# Shaping a minibinder against a YgdI/YgdR family lipoprotein

Our target was a YgdI/YgdR family lipoprotein from Periweissella.

Target sequence: MLKKLLLIPLAATSGLLLAGCGSSTLDGSYKGHLNLIGTRSTETLEFNGHHVTALQNGAKTGETGTYVLNGKQVKLNIDNAHMTFNVTNHGNDLVVTDADGIKALAHGTPYLKIAGQ

Starting minibinder sequence: SKEEKLKKVFKNAIDFVKLVIDRINEFNKEIAKSGKGVKEKRKEFTKIVEKNVEIYTKAFIKDLKKALAQ

The two are predicted to dock like this:
């Protein structure tokens, strides 16, 4: 029973959130293929509850951050660096629309939801 | 807080310059291995660098204005 406490988000997503208020969250991982000045890399954004973590090669690249999902827009904050996405393709794509610092080079990059969650 | 934001803005600019230098070094290694198509490859790389410099410069100016408005 205690082993399933980490899976409670699924029940909260299907039951309590629908019955209570319209709080919106993302769940799962989205992978982006970045092209920074001709060099390609990948970054995965892992969404869990109201938190988001950025990973490269399976390793965190910063502290766990937060995000807000408002309609079809995601605004995240990781290590005081902000990124904004449009949610498209029935929630499966996050397309970068704005970003702080070097991530501004990622404008228009789609982060695609990883199959199988 | 204003000083911390300004430090981050300039740290990001330094990181961008380092990224550009790294990409130039990697490009030079690539063309040193190839004897054909160097002019075409150099033109393509130059366009990529120019595009990314333009994008970053706009972001840098935006971030700098935000930090100065504190």
């Amino acid at each position: 029973m205690l082993k399933k406490l980490l899976l409670i988000p699924l029940a909260a997503t299907s039951g309590l959130l629908l019955a209570g208020c319209g709080s919106s969250t993302l769940d799962g991982s989205y992978k982006g293929h970045l092209n920074l000045i001709g060099t390609r890399s990948t970054e995965t954004l892992e969404f869990n509850g109201h938190h988001v973590t950025a990973l490269q090669n399976g390793a965190k690249t910063g502290e766990t951050g937060t995000y807000v999902l408002n309609g079809k827009q995601v605004k995240l904050n990781i290590d005081n660096a902000h990124m904004t996405f449009n949610v498209t393709n029935h929630g499966n794509d996050l397309v970068v629309t704005d970003a702080d610092g070097i991530k501004a080079l990622a404008h228009g990059t789609p982060y695609l939801k990883i199959a199988g969650q | 807080s204003k000083e911390e934001k300004l430090k981050k803005v300039f740290k990001n600019a330094i990181d961008f310059v380092k990224l550009v230098i790294d990409r130039i070094n990697e490009f030079n290694k690539e063309i040193a291995k190839s004897g054909k198509g160097v002019k075409e490859k150099r033109k393509e790389f130059t366009k990529i660098v120019e595009k990314n410099v333009e994008i970053y410069t706009k972001a840098f100016i935006k971030d700098l204005k935000k930090a100065l408005a504190q």

Every structure and every change in binding described here was predicted, and none was measured.

## Along the binder's helices

Let's begin with Asn52Lys, in the binder's helix 2. The starting design, our first template, had no reliable placement on the target, so Asn52 had no known partners. Computed binding went down. The variant could not be placed either, leaving no contacts to explain the cost of a longer, positive side chain.

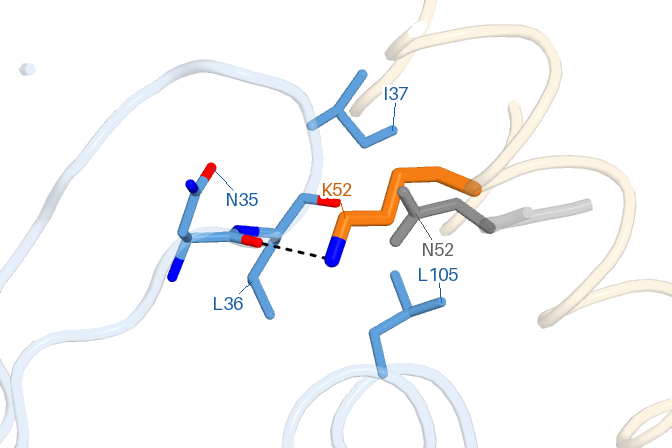
Asn52Lys, with the old side chain in gray, the new one in orange, and target residues Asn35, Leu36, Ile37 and Leu105 in blue. Here and below, any dashes link polar atoms that lie close in one sampled model; the text goes by what most predictions agree on, which may be fewer bonds.

The second trial, Ile48Val+Tyr56Asn, shrank two side chains on the same helix, again without known partners. The modelled interaction got weaker, and the placement stayed uncertain. Losing nonpolar surface may have mattered, but we cannot say at which position.

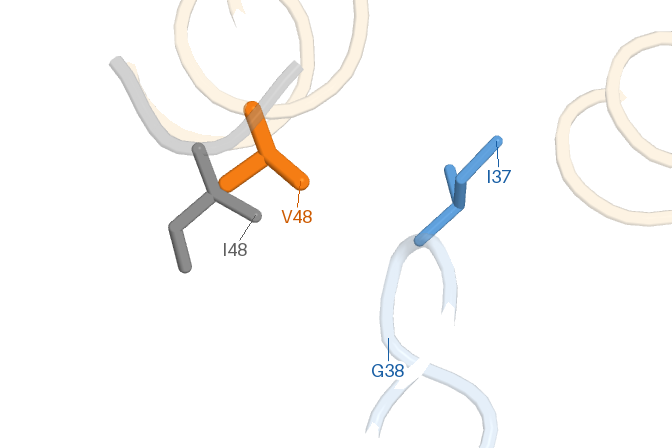
Ile48Val beside the target's Ile37 and Gly38.

Next, Glu50Leu exchanged an acid on helix 2, its contacts also unknown, for a hydrophobic residue. Computed binding stayed about level. No convincing complex emerged, and the starting design remained the template.

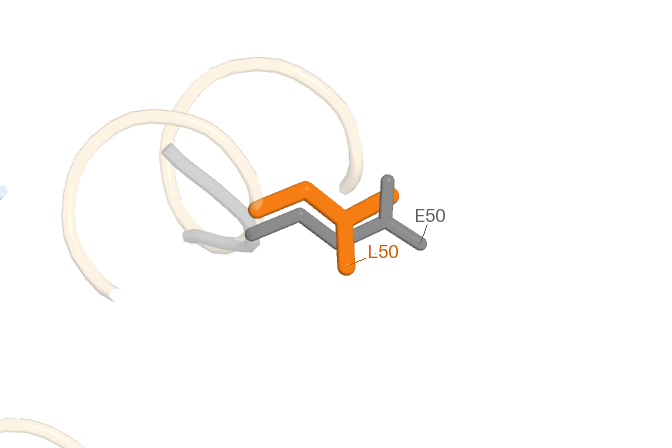
Glu50Leu, with no target residue near enough to be drawn.

Now to helix 1, where Asn12Asp turned an amide with no assigned partner into an acid of almost the same shape. The modelled interaction got stronger, and this variant became the template. The binder now had a credible position, with its Asp12 resting against Gly101 in a target loop. Glycine offers no charged partner, so that contact alone does not explain the gain.

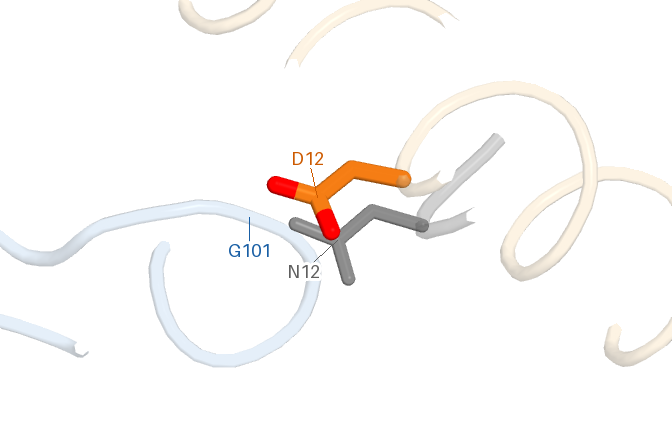
Asn12Asp next to the target's Gly101.

## Around the target's Ile37, Thr39 and Ile102

Consider Phe16His+Arg23Lys, both in helix 1. Phe16 lay against the target's Ile37 and Leu105, while Arg23 leaned on the target's Ile37 and Thr39 and hydrogen-bonded to the latter. Computed binding went down sharply, and the binder lost its defined placement. Histidine is more polar than phenylalanine, and lysine keeps arginine's charge without its reach or branched tip. Either change could have been responsible.

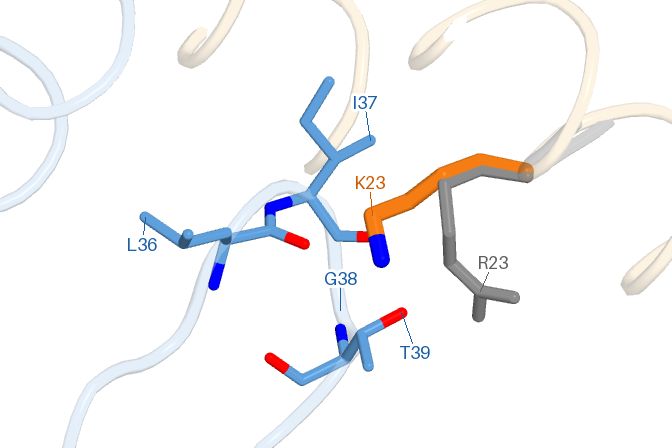
Arg23Lys, laid onto the template's pose, with target residues Leu36 through Thr39.

Val49Leu+Ala59Gly changed two helix 2 residues that only grazed the target, at its Ile37 and Ala104 respectively. The pair was far inferior by the score, with no trustworthy complex. Leucine may have crowded the contact, or glycine may have loosened the helix.

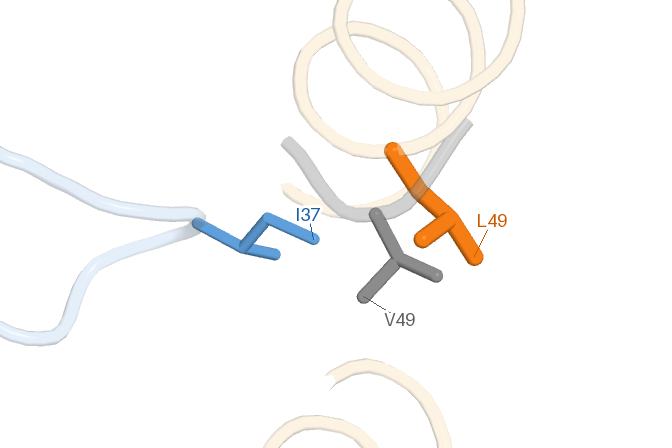
Val49Leu near the target's Ile37.

Back on helix 1 came Leu19Ile+Arg23Gln. Leu19 nestled against the target's Ile37 and Ile102, and Arg23 supplied that hydrogen bond to the target's Thr39. The modelled interaction got much weaker, and new contacts could not be assigned. Glutamine might have fallen short of the threonine, while isoleucine, branching near the backbone, might have fitted less well.

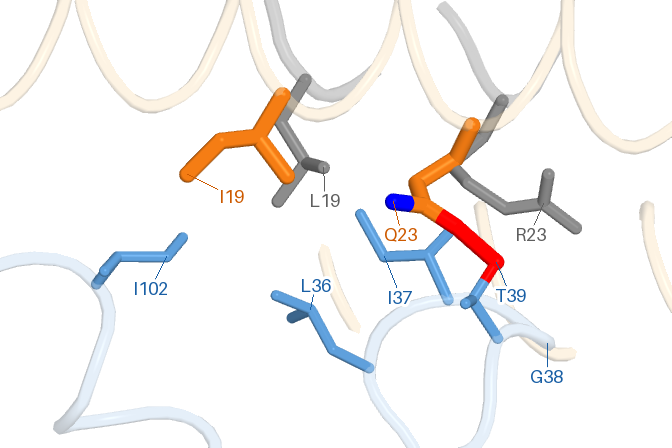
Leu19Ile+Arg23Gln among the target's Leu36, Ile37, Thr39 and Ile102.

Asp15Val+Ile55Phe put one replacement in each helix. Asp15 brushed the target's Ile102, and Ile55 sat against the target's Leu105. Here computed binding went a long way down, leaving no dependable placement. A rigid ring may have been too bulky at position 55, though the valine's share is unknown.

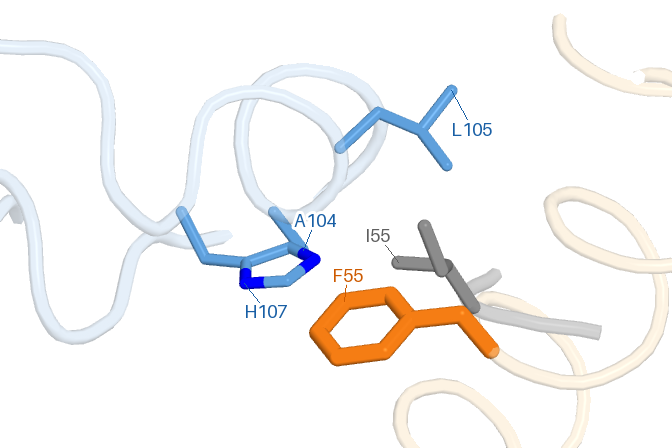
Ile55Phe with the target's Ala104, Leu105 and His107.

Then Arg23Ile came alone, at the position touching the target's Ile37 and Thr39. By the score it was far inferior, and the binder again had no settled position. This time we can attribute the loss. Isoleucine's side chain cannot hydrogen-bond, and arginine probably suited the site by combining a long stem for packing with a polar tip. That reading also fits the variants carrying the shorter lysine and glutamine.

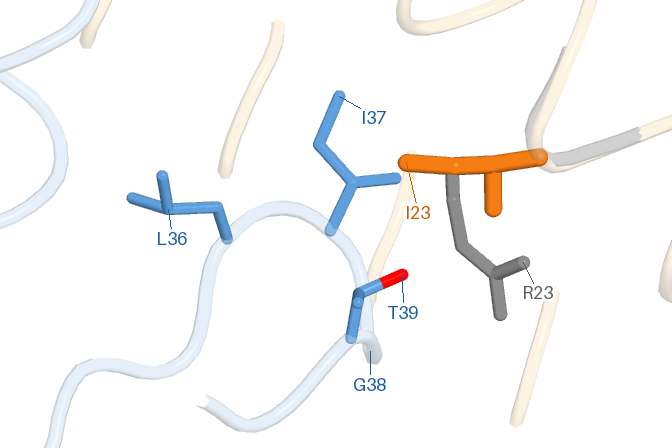
Arg23Ile, laid onto the template's pose, facing target residues Leu36 through Thr39.

## From the target's Asp100 to Leu105

Our template still carried only Asn12Asp. What about Asp12His, at the helix 1 contact with the target's Gly101? The modelled interaction was essentially unchanged, so aspartate stayed. His12 touched the target's Asp100 as well as Gly101, and the binder's Lys8 gained a salt bridge to that Asp100. Notice that the added contacts brought no clear benefit, and that position 12 apparently did not need a negative charge.

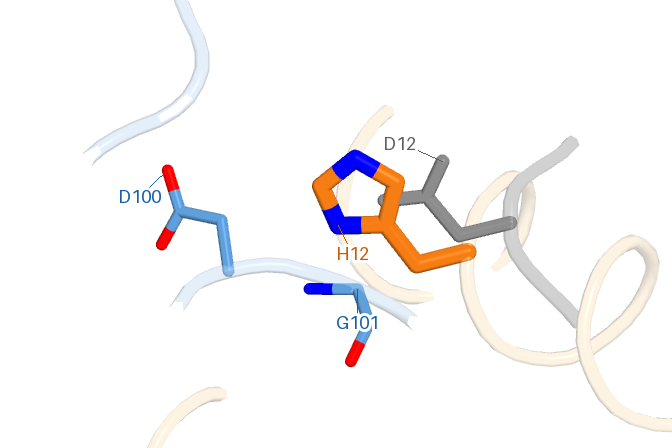
Asp12His beside the target's Asp100 and Gly101.

Ala59Leu enlarged the small helix 2 residue that skimmed the target's Ala104. Computed binding went down steeply, and no reliable complex remained. The likely reason is space, since a gap that admits a methyl group may not admit leucine.

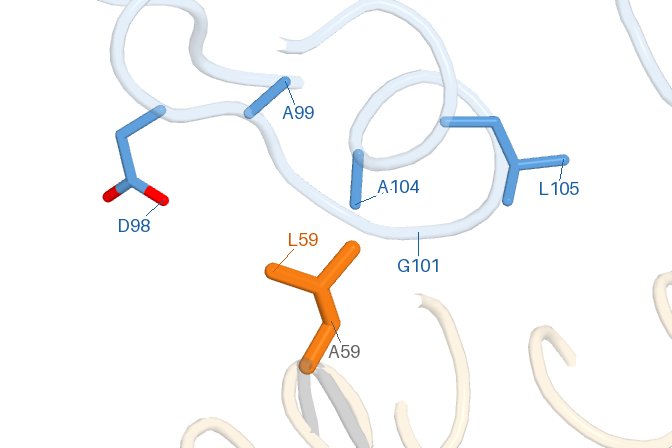
Ala59Leu, laid onto the template's pose, near the target's Asp98, Ala99, Gly101, Ala104 and Leu105.

One turn back along that helix came Ile55Pro+Tyr56Val. Ile55 met the target's Leu105, and Tyr56 covered the target's Gly101. This variant was greatly inferior by the score and could not be positioned with confidence. Proline disrupts a helix's backbone hydrogen bonds, and valine lacks tyrosine's broad face, so both are plausible causes.

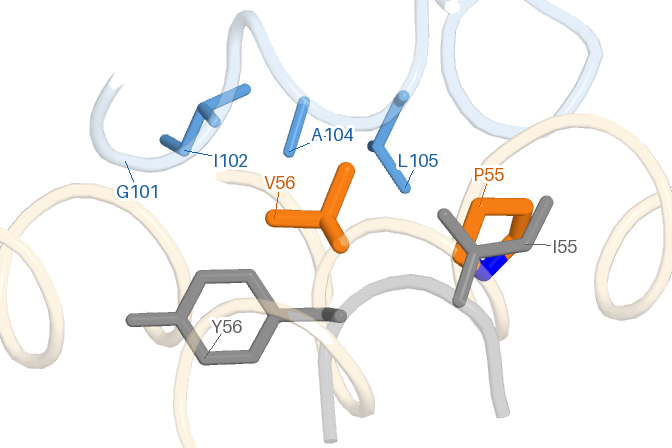
Ile55Pro+Tyr56Val, laid onto the template's pose, with the target's Gly101, Ile102, Ala104 and Leu105.

Ile48Val+Tyr56Trp trimmed a residue touching the target's Ile37 and enlarged the ring over the target's Gly101. The modelled interaction became far weaker, and its geometry was unresolved. Valine may have left a gap, or tryptophan may have overfilled its site. The trial did not separate the two.

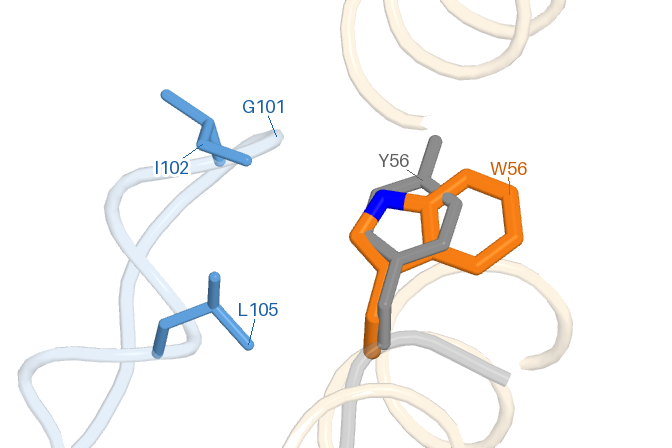
Tyr56Trp alongside the target's Gly101, Ile102 and Leu105.

Phe16Tyr+Ile55Leu added a hydroxyl on helix 1 and moved a branch point on helix 2. Both old residues contacted the target's Leu105, and Phe16 also reached its Ile37. Down went computed binding, by a wide margin, with no believable placement. Chemically modest as these replacements were, at least one seems to have upset the fit around that leucine.

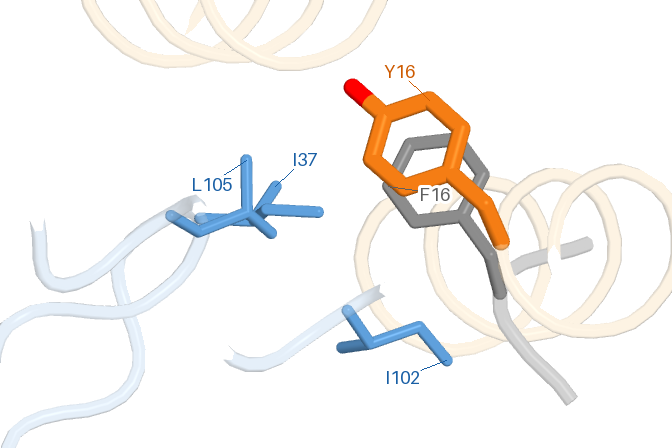
Phe16Tyr, from the paired replacement, with the target's Ile37, Ile102 and Leu105.

With Tyr56Arg, the ring lying on the target's Gly101 gave way to a flexible, positive chain. The result was a much weaker modelled interaction and no contacts we could trust. Glycine leaves the backbone exposed, and tyrosine's flat ring probably covered it in a way arginine could not. Recall that the tryptophan variant also lost ground, so the ring's size may matter too.

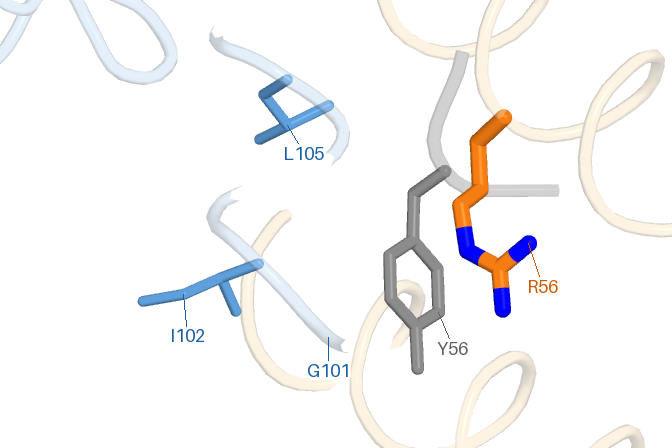
Tyr56Arg near the target's Gly101, Ile102 and Leu105.

Phe16Tyr then appeared by itself, at the ring touching the target's Ile37 and Leu105. It was far inferior by the score, and the placement became uncertain. So the hydroxyl was enough, and the earlier pair tells us little about leucine at position 55. Presumably a polar group was poorly tolerated among these hydrophobic side chains, which would fit the histidine variant as well.

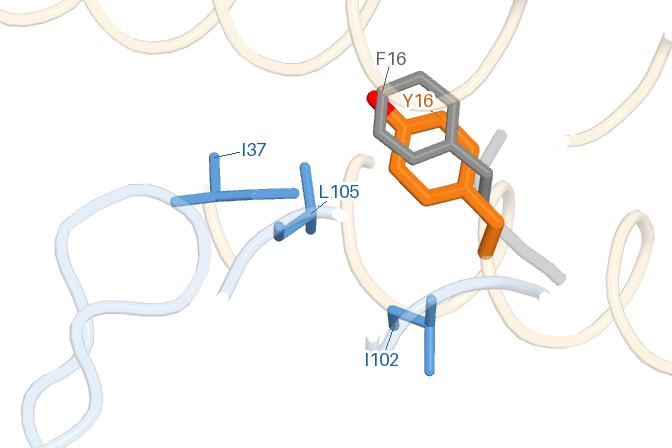
Phe16Tyr alone, with the target's Ile37, Ile102 and Leu105.

## Between the target's Ile37 and Ala104

Asn52Tyr brings us back to a helix 2 residue that, in the Asp12 template, lay against the target's Ile37 and Leu105. The modelled interaction got weaker, and the template stood. The variant had no secure placement, so crowding is only an inference, but tyrosine, like the lysine tried earlier, is larger than asparagine.

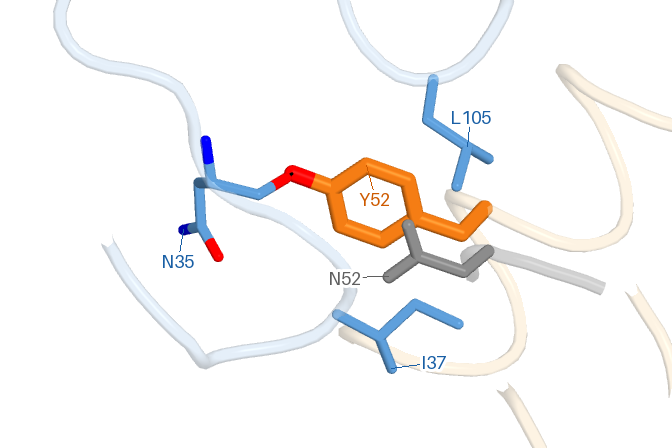
Asn52Tyr with the target's Asn35, Ile37 and Leu105.

Ala59Ser added a hydroxyl to the helix 2 residue in glancing contact with the target's Ala104. Computed binding went up greatly, and Ser59 joined Asp12 in the template. The serine lightly touched the target's Ala99 and Ala104. Over on helix 1, the binder's Lys8 gained contact with the target's Asn80 and a salt bridge to its Asp100.

A small polar residue may have let the binder settle differently where leucine could not fit. Still, such light contacts hardly explain so large a gain, and the same salt bridge had appeared with Asp12His without clear benefit.

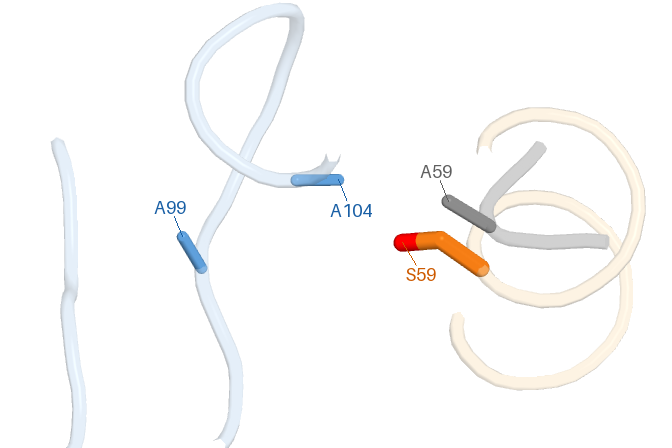
Ala59Ser beside the target's Ala99 and Ala104.

On that template, Leu19Phe+Asn52Ser enlarged a helix 1 residue touching the target's Ile37 and Ile102, and shrank a helix 2 residue touching its Ile37 and Leu105. The pair was superior by the score, and both replacements were kept.

Phe19 retained leucine's partners and also reached the target's Leu36, while Ser52 retained asparagine's. Elsewhere, the binder's Phe45 came against the target's Ile37, and the binder's Asp12 now lay near the like-charged target Asp100. The ring may have extended the hydrophobic contact while serine made room, but neither was tested alone.

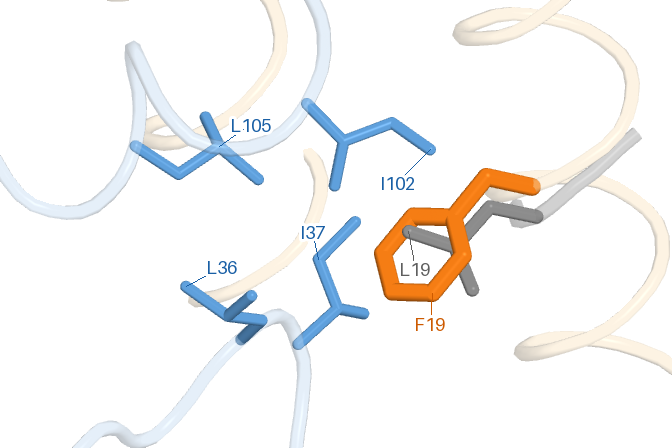
Leu19Phe among the target's Leu36, Ile37, Ile102 and Leu105.

## The whole interface

The best design overall carried Asn12Asp+Leu19Phe+Asn52Ser+Ala59Ser. Its modelled interaction was far stronger than that of the starting design, and its interface was predicted with confidence.

Final sequence: SKEEKLKKVFKDAIDFVKFVIDRINEFNKEIAKSGKGVKEKRKEFTKIVEKSVEIYTKSFIKDLKKALAQ

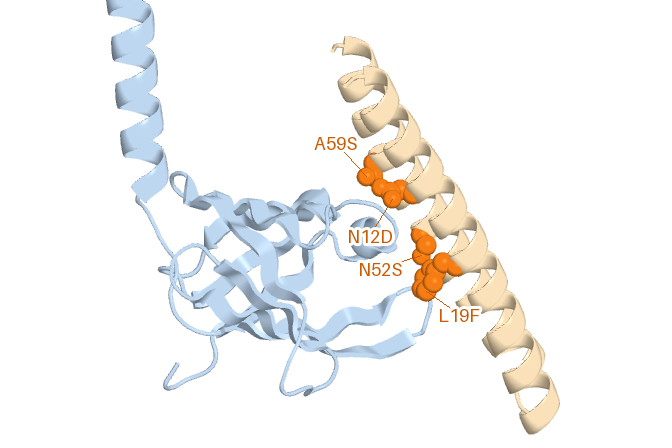
The final complex, with the target in pale blue, the binder in pale orange, and side chains that differ from the start as orange spheres.

So what did this target want? The predictions favored a closely fitted, largely hydrophobic cover for its Leu36, Ile37, Ile102 and Leu105. The binder's Phe19 spanned the first three, its Phe45 and Ile48 joined in around the target's Ile37, and its Phe16 and Ile55 met the target's Leu105. They also favored arginine at binder position 23, hydrogen-bonding to the target's Thr39, and tyrosine at 56, lying on the target's Gly101. Single replacements backed the choices at 16, 23 and 56, while the evidence for the others was less direct.

Small polar side chains were favored at binder positions 52 and 59, most clearly serine at 59. At position 12, aspartate and histidine did about equally well. Around this core, the binder's Lys8 formed a salt bridge with the target's Asp100 and hydrogen-bonded to the backbone of its Asn80, while the binder's Lys62 paired with the target's Asp98. The binder's Asp12 and Asp63 sat near that acidic patch, a possible repulsion whose cost remained unknown.

As for what to avoid, the predictions argued against bulk at binder positions 52 and 59, added polarity at 16, and giving up Arg23 or Tyr56. More tentatively, since they came only in pairs, proline and glycine replacements in helix 2 were disfavored too.